Side-chain requirements for a minibinder against a HicA family toxin

A surface crowded with charged side chains poses a chemical problem: a binder must pay to strip water from those groups, and recovers the cost only through well-placed contacts. The target here, a HicA family addiction module toxin from Thioalkalivibrio, presents such a surface, largely helical and mixing arginines and lysines with glutamates. All structures and binding outcomes below are computed predictions, with no experimental measurement behind them.

Target sequence: MGFGANKRQVSHREFTRVLRHLGFEVNKKQGKGAHEKWVHPEFRGAKRVVLVSEHNQPFAKGILRAMIDQTGLKPQEFYRCLDDPKRAMEILER

Starting sequence of the 91-residue minibinder: MSREERERQAREAVRRAVRIYRRRGPAGLAALRRRLRTARRNAREVLREVSDPNSPEGGDPRFRAEARADLEFYELRVRVLERIERALAAQ

A model of the two together, with the target as the first chain:
């Protein structure tokens, strides 16, 4: 998976936009420290909780990969959603 | 959004809902409805935030236009799905 890691950086805005289009919701009251808690009650057969850093800089590659894993998406799927967030649900239905 | 584009998106929404119904039945439509309603709520919140000149992203016309389009996208799809579900319930 090294190819995708060299393609471009992913910002907080870009990452959370994908989450919002997939139907995750942020609960800032239940976040801890510098993290936001994003929850989907049933995504790909399970409740998903993604802890997203609140900093403004693009995410480091290791942090981004961990957050993508928490969504239940494969990295390839995440980047396809990133390219067209409005169609993210449909992309994943295929 | 133009009338032609609105009609095209409505047909697209119907096709998707029918496909999901054929694969997963009423439970599939209910899950789709919940996801679409959540995405609509998220789009409303973003539009509110990017329209607030006091927010970090407030006042940027690109983000406001994007958020408005996202909201319209989900409003249409929620409306279409609710009509389909009412029609199925009437059978």

Binder helix 1 lies near target Arg87, Glu90 and Glu93. Helix 2 runs past target Arg20 and Glu25, and helix 3 faces target Arg13, Arg17, His21, Lys86 and Arg87. Each candidate carries substitutions in the binder and is compared with the parent sequence, the best design up to that point.

(1) Phe63Asp lowers predicted affinity. In helix 3, the phenylalanine rests against target Arg13. The aspartate forms a salt bridge with that arginine instead, while binder Glu57 loses its own. The new charge pair thus seems to displace an existing one, at the cost of the ring's packing.

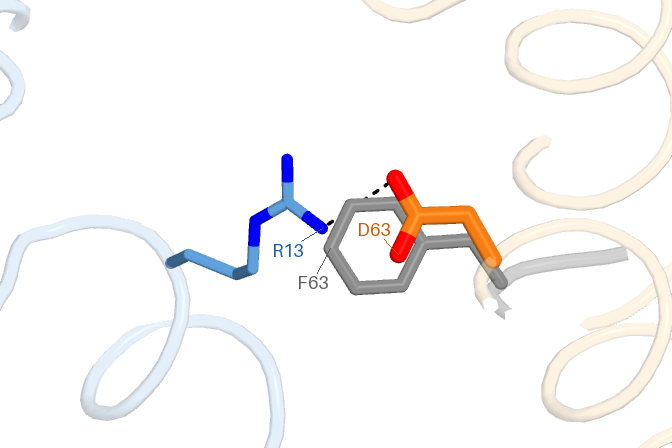
Phe63Asp beside target Arg13, with the old side chain in gray, the new one in orange and target residues in blue. The close-ups each come from a single predicted structure, whose polar contacts are dashed; the text goes by what most predictions agree on, which may be fewer bonds.

(2) Phe73Gln/Arg77Glu scores far below the parent sequence. In helix 3, Phe73 lies against target Lys86 and Arg87, whereas glutamine reaches only Lys86, adding a backbone hydrogen bond. Glu77 removes a like-charge approach to target Arg87 but finds no lasting partner. Binder Glu12 and Arg16 also lose their salt bridges to target Arg87 and Glu90, respectively. Either substitution could be responsible.

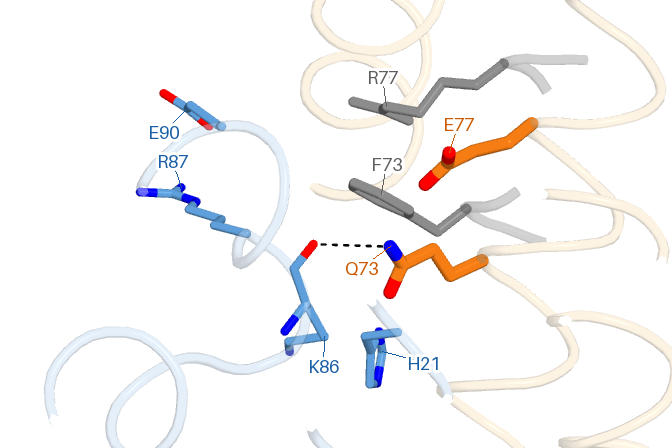
Phe73Gln/Arg77Glu with target His21, Lys86, Arg87 and Glu90.

(3) With Phe63Asp/Phe73Pro, the modelled interaction gets much weaker. Asp63 again takes target Arg13 from binder Glu57. Pro73 only grazes target Lys86, and binder Glu12 loses target Arg87. Since Phe63Asp alone costs less, the proline probably adds damage by removing the ring and perhaps distorting helix 3.

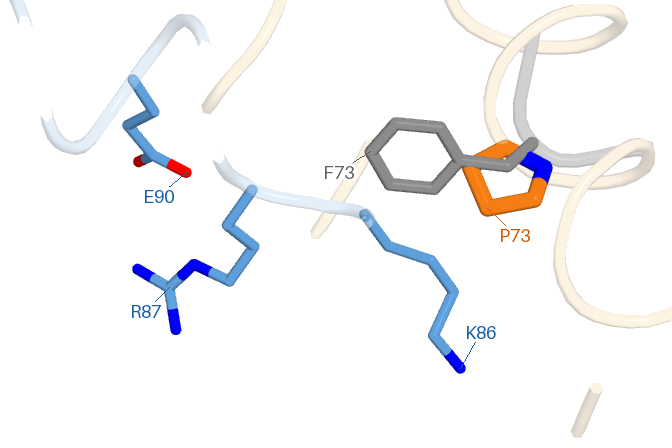
Phe73Pro with target Lys86, Arg87 and Glu90.

(4) Asp70Ala sharply reduces predicted binding. This helix 3 aspartate forms a salt bridge with target Arg17, and both hydrogen-bonds to and rests against target His21. Alanine can supply neither polar interaction, and the candidate has no reliable modelled placement. Asp70 appears to anchor the interface.

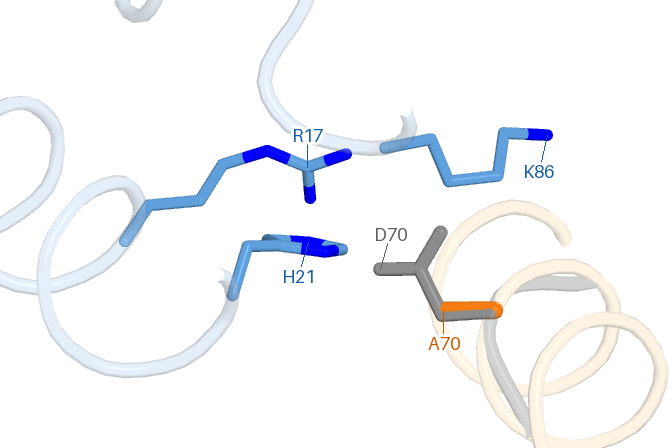
Asp70Ala overlaid on the parent's pose, with target Arg17, His21 and Lys86.

(5) Glu57Asp/Phe63Asp is predicted to bind much more weakly. Asp63 pairs with target Arg13, while the shortened loop residue at 57 has no persistent contact. Phe63Asp alone already breaks the Glu57 salt bridge, so the contacts do not explain the larger drop.

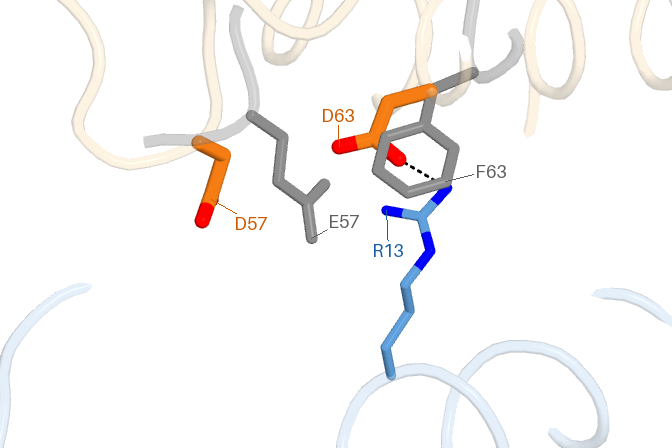
Glu57Asp/Phe63Asp beside target Arg13.

(6) For Phe63Trp/Glu66Asp, predicted affinity is far lower. Both helix 3 positions keep their roles, with tryptophan against target Arg13 and aspartate paired with target Arg17. Binder Tyr74 and Arg77 gain polar contacts, but in helix 2, Arg35 loses target Met89 and Thr38 loses target Gly23 and Glu25. The bulkier ring or the shorter acid may shift the whole binder.

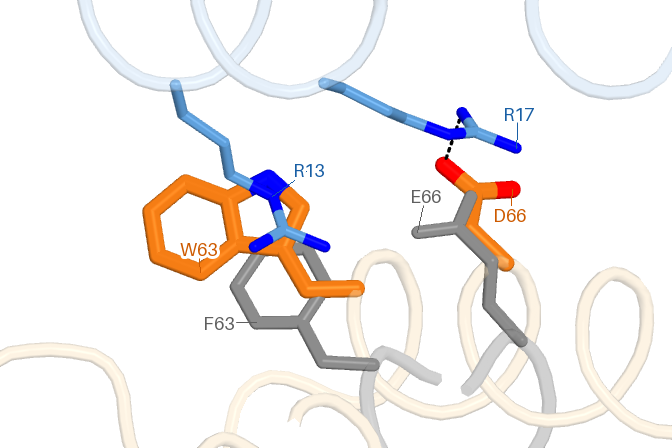
Phe63Trp/Glu66Asp with target Arg13 and Arg17.

(7) Glu66Arg scores below the parent sequence. Arginine still lies against target Arg17, but the glutamate's salt bridge gives way to a positive charge near both target Arg13 and Arg17. Repulsion is the likely cost.

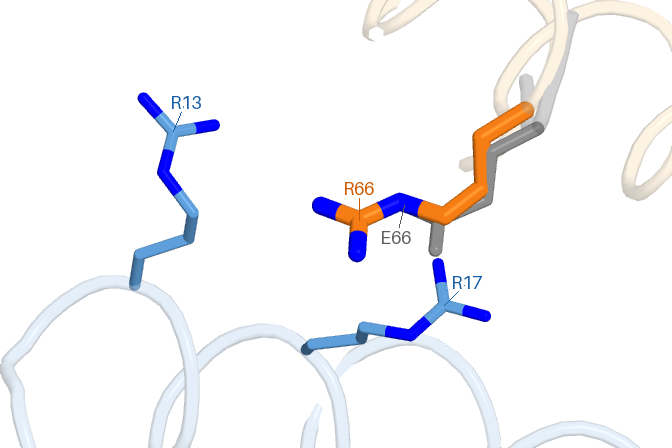
Glu66Arg with target Arg13 and Arg17.

(8) Glu12Gln/Glu57Asp leaves predicted binding essentially unchanged. In helix 1, Gln12 gives up the salt bridge to target Arg87, but also the unfavorable proximity to target Glu90, and these effects may cancel. Asp57 keeps the pairing with target Arg13. The substitutions are not retained.

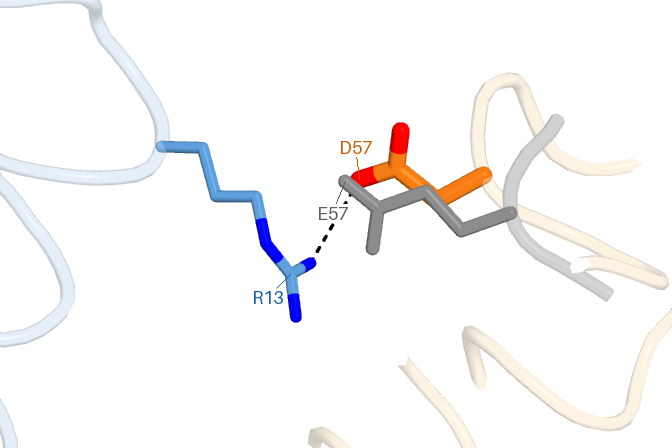
Glu57Asp beside target Arg13.

(9) Arg64Leu/Tyr74Leu improves predicted binding and becomes the parent sequence. In helix 3, Leu74 keeps the tyrosine's packing against target His21 without its hydrogen bond, while position 64 has no lasting target contact before or after. Binder Arg77 gains a salt bridge to target Glu90, and binder Arg8 is no longer close to target Arg87. A smaller residue at 74 may let the helix settle better, and losing Arg64 may ease repulsion from the basic site, but neither effect is isolated.

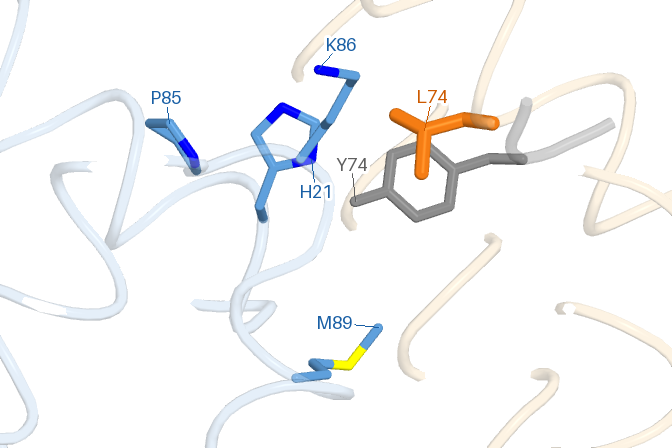
Tyr74Leu with target His21, Pro85, Lys86 and Met89.

(10) Asn42Glu/Asp70Thr falls far below the new parent sequence in predicted affinity. In helix 2, Asn42 lies against target Arg20 and hydrogen-bonds to the backbone of target Arg20 and Phe24. Glutamate lacks its amide donor, and threonine lacks the charge that Asp70 offers target Arg17. No dependable pose emerges, and since Asp70Ala alone has that effect, the share of Glu42 is unknown.

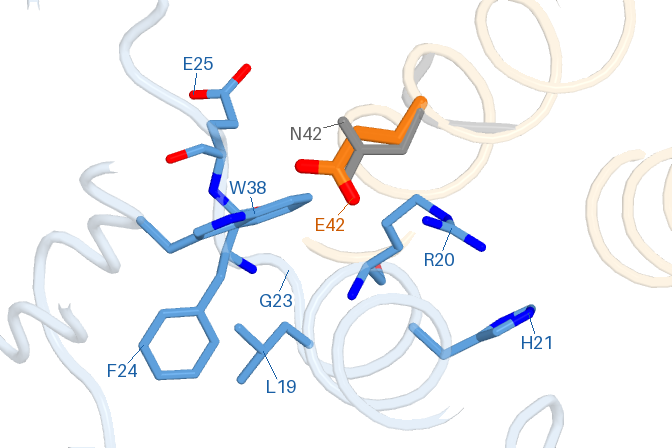
Asn42Glu overlaid on the parent's pose, with target Arg20, Phe24, Glu25 and their neighbors.

(11) The modelled interaction gets far weaker with Glu49Val/Glu66Asp. In the parent sequence, Glu49 of helix 2 pairs with target Lys28, and Glu66 bridges target Arg13 and Arg17. Valine removes the first charge and aspartate shortens the reach of the second. The candidate's placement is uncertain, and the two effects cannot be separated.

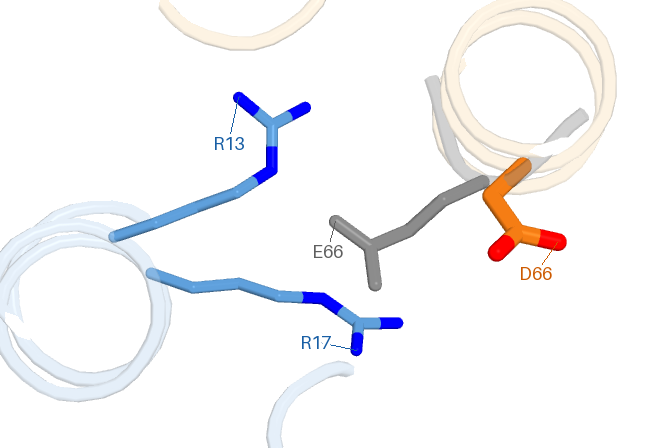
Glu66Asp overlaid on the parent's pose, with target Arg13 and Arg17.

(12) Glu45Met scores level with the parent sequence and is not carried forward. This helix 2 position trades a salt bridge with target Lys28 for nonpolar contact with target Val26, apparently an even exchange.

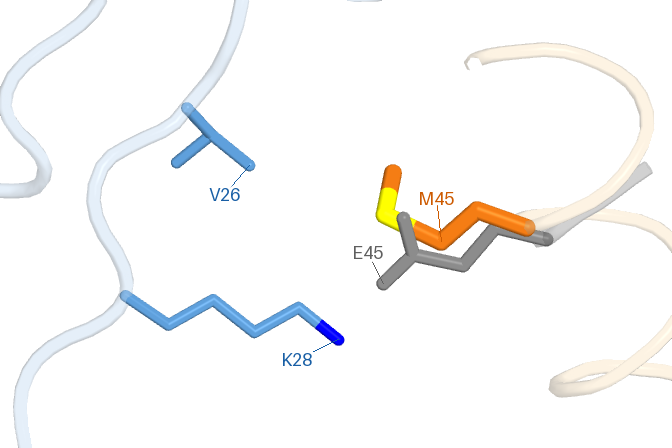
Glu45Met with target Val26 and Lys28.

(13) Glu12Arg/Asp70Gln is predicted to bind far more weakly. Arg12 reverses a charge that paired with target Arg87, and Gln70 neutralizes and lengthens the residue serving target Arg17 and His21. The complex cannot be placed with confidence, as with the other replacements of Asp70, although Arg12 may contribute.

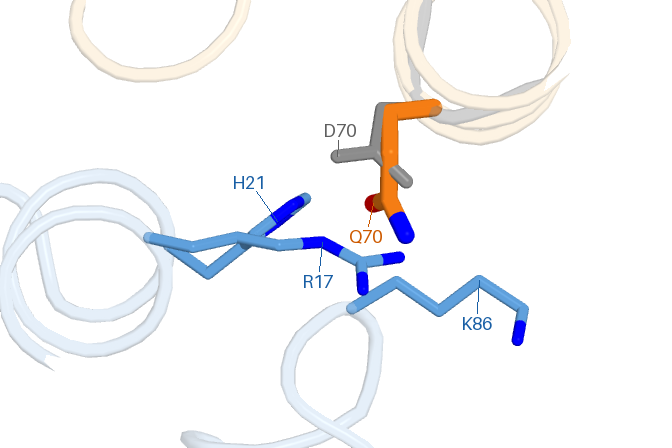
Asp70Gln overlaid on the parent's pose, with target Arg17, His21 and Lys86.

(14) Gln9Phe/Arg35Lys greatly lowers predicted affinity. Position 9 in helix 1 only brushes target Arg87 with either side chain. Lys35 in helix 2 stays against target Met89 but loses the arginine's hydrogen bond to the backbone of target Glu42, and binder Arg8 again approaches target Arg87. These modest changes do not clearly account for so large a drop.

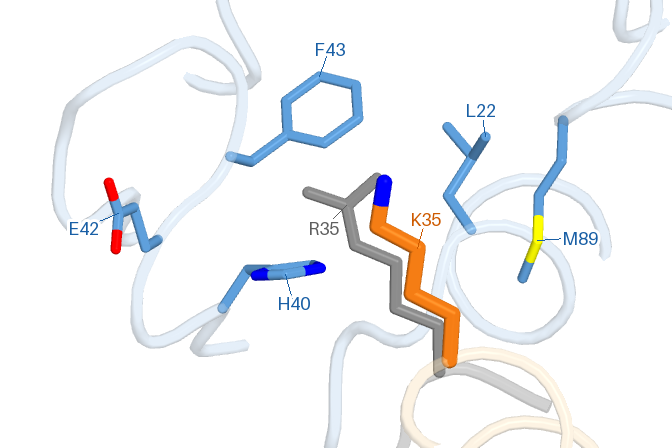
Arg35Lys with target Glu42, Met89 and their neighbors.

(15) Predicted binding is about the same with Glu57Asp/Arg77Lys, so the parent sequence stays. Asp57 still pairs with target Arg13. Lys77 keeps the salt bridge to target Glu90, avoids target Arg87 and hydrogen-bonds to the backbone of target Lys86. Both substitutions conserve charge, which probably explains the tolerance.

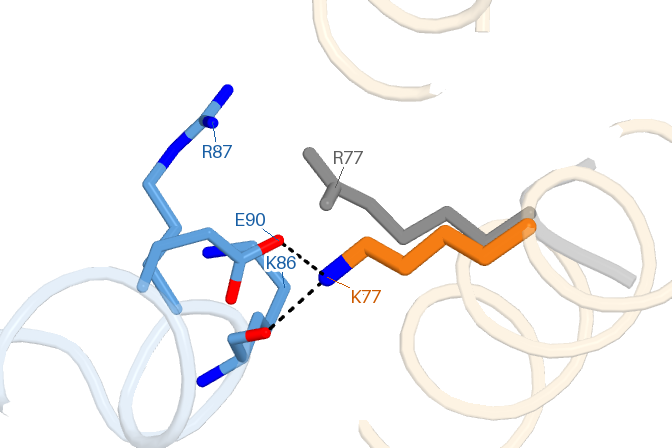
Arg77Lys with target Lys86, Arg87 and Glu90.

(16) Val46Asp is predicted to bind more tightly and is adopted as the parent sequence. The helix 2 valine simply rests against target Arg20. Aspartate preserves that contact and adds salt bridges to target Arg13 and Arg20. Unlike Asp63, it displaces no existing partner of Arg13, which may be why this added acid helps.

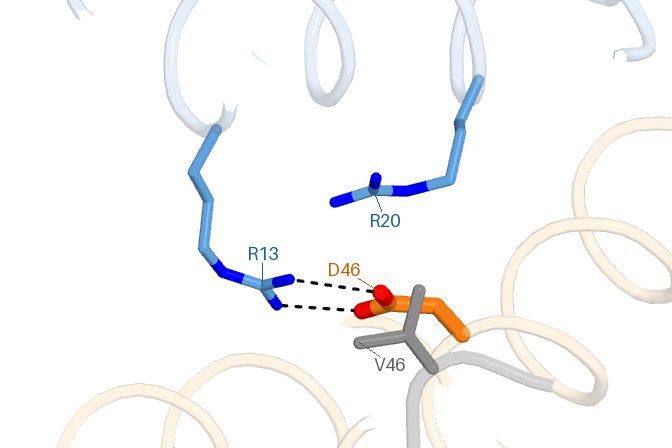
Val46Asp with target Arg13 and Arg20.

(17) Asn42Phe/Glu57Asp scores far below the updated parent sequence. Phe42 lies against target Arg20 and Glu25 but cannot make the asparagine's backbone hydrogen bonds, and Asp57 hardly reaches target Arg13. Binder Thr38 loses target Gly23, and binder Glu49 loses target Lys28. Glu57Asp is tolerated in candidates 8 and 15, making Phe42 the likelier cause, though this is not isolated.

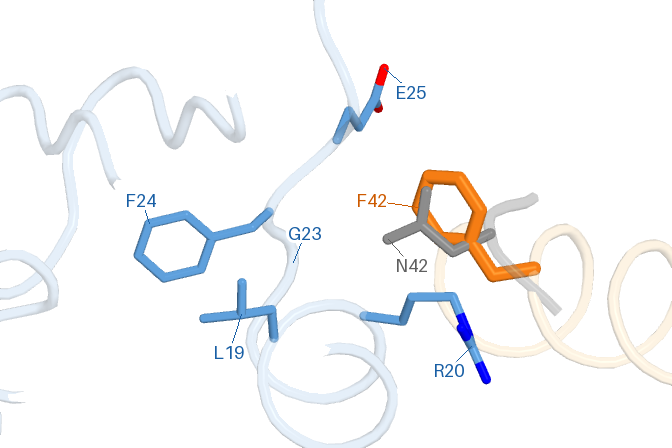
Asn42Phe with target Leu19, Arg20, Gly23, Phe24 and Glu25.

(18) Predicted binding is severely reduced by Arg16Glu/Glu66Gln. Arg16 in helix 1 pairs with target Glu90 and Glu93, so glutamate there would face like charges. Gln66 removes the charge serving target Arg13 and Arg17. No trustworthy pose results, and either change could account for this.

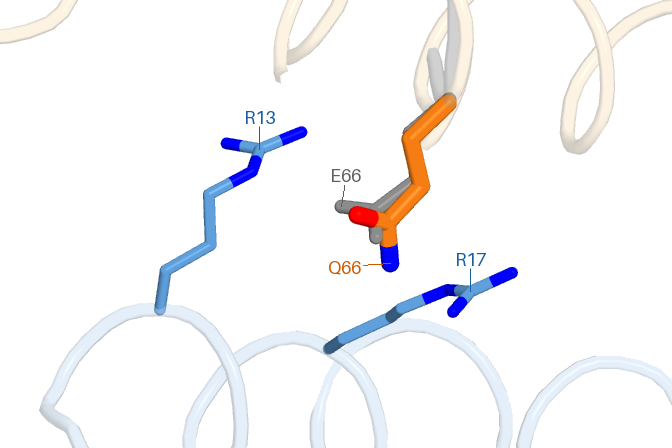
Glu66Gln overlaid on the parent's pose, with target Arg13 and Arg17.

(19) With Phe63Asp/Val78Ile, the modelled interaction is much weaker. Asp63 both touches and pairs with target Arg13, while position 78 in helix 3 has no lasting target contact in either form. The contacts leave the size of the loss unexplained, but its direction matches every other candidate carrying Asp63.

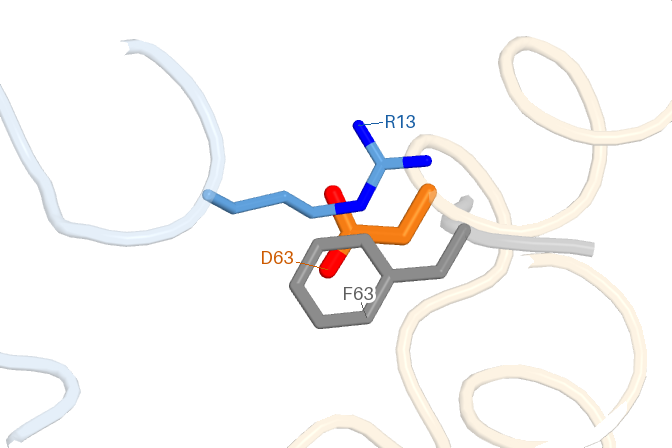
Phe63Asp beside target Arg13.

The best design is candidate 16, which carries Val46Asp/Arg64Leu/Tyr74Leu. It scores far above the starting design, and its interface is predicted with confidence.

Final sequence: MSREERERQAREAVRRAVRIYRRRGPAGLAALRRRLRTARRNAREDLREVSDPNSPEGGDPRFLAEARADLEFLELRVRVLERIERALAAQ

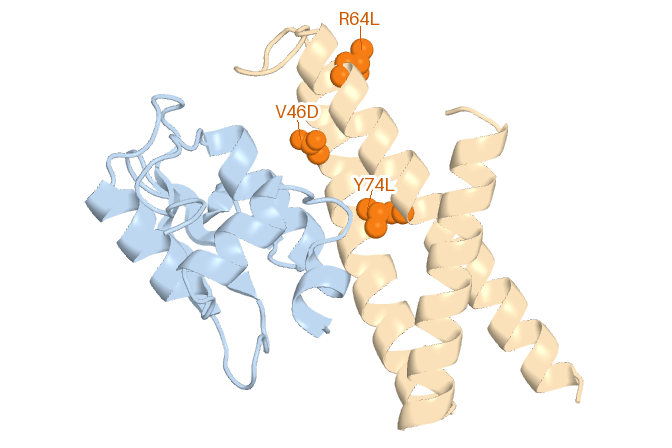
The final complex, with the target in pale blue, the binder in pale orange and side chains that differ from the start as orange spheres.

The predictions favor well-placed acids facing the target's arginines. Binder Asp70 serves target Arg17 and His21, Glu66 spans target Arg13 and Arg17, and Asp46 engages target Arg13 and Arg20. Single substitutions support all three choices. They also favor a ring over an acid at binder position 63, so a new salt bridge is not automatically a gain.

Evidence from paired substitutions is less direct. It favors binder Asn42 for hydrogen bonds to the target backbone, Phe73 against target Lys86 and Arg87, leucine at 64 and 74, and positive charges at 16 and 77 facing target Glu90. There is latitude for glutamine at binder position 12, methionine at 45, lysine at 77 and, in some backgrounds, aspartate at 57. The changes to avoid, on these predictions, are removing the charge at 70, reversing it at 66, and trading packed aromatic rings or backbone hydrogen bonds for side chains that cannot do the same job.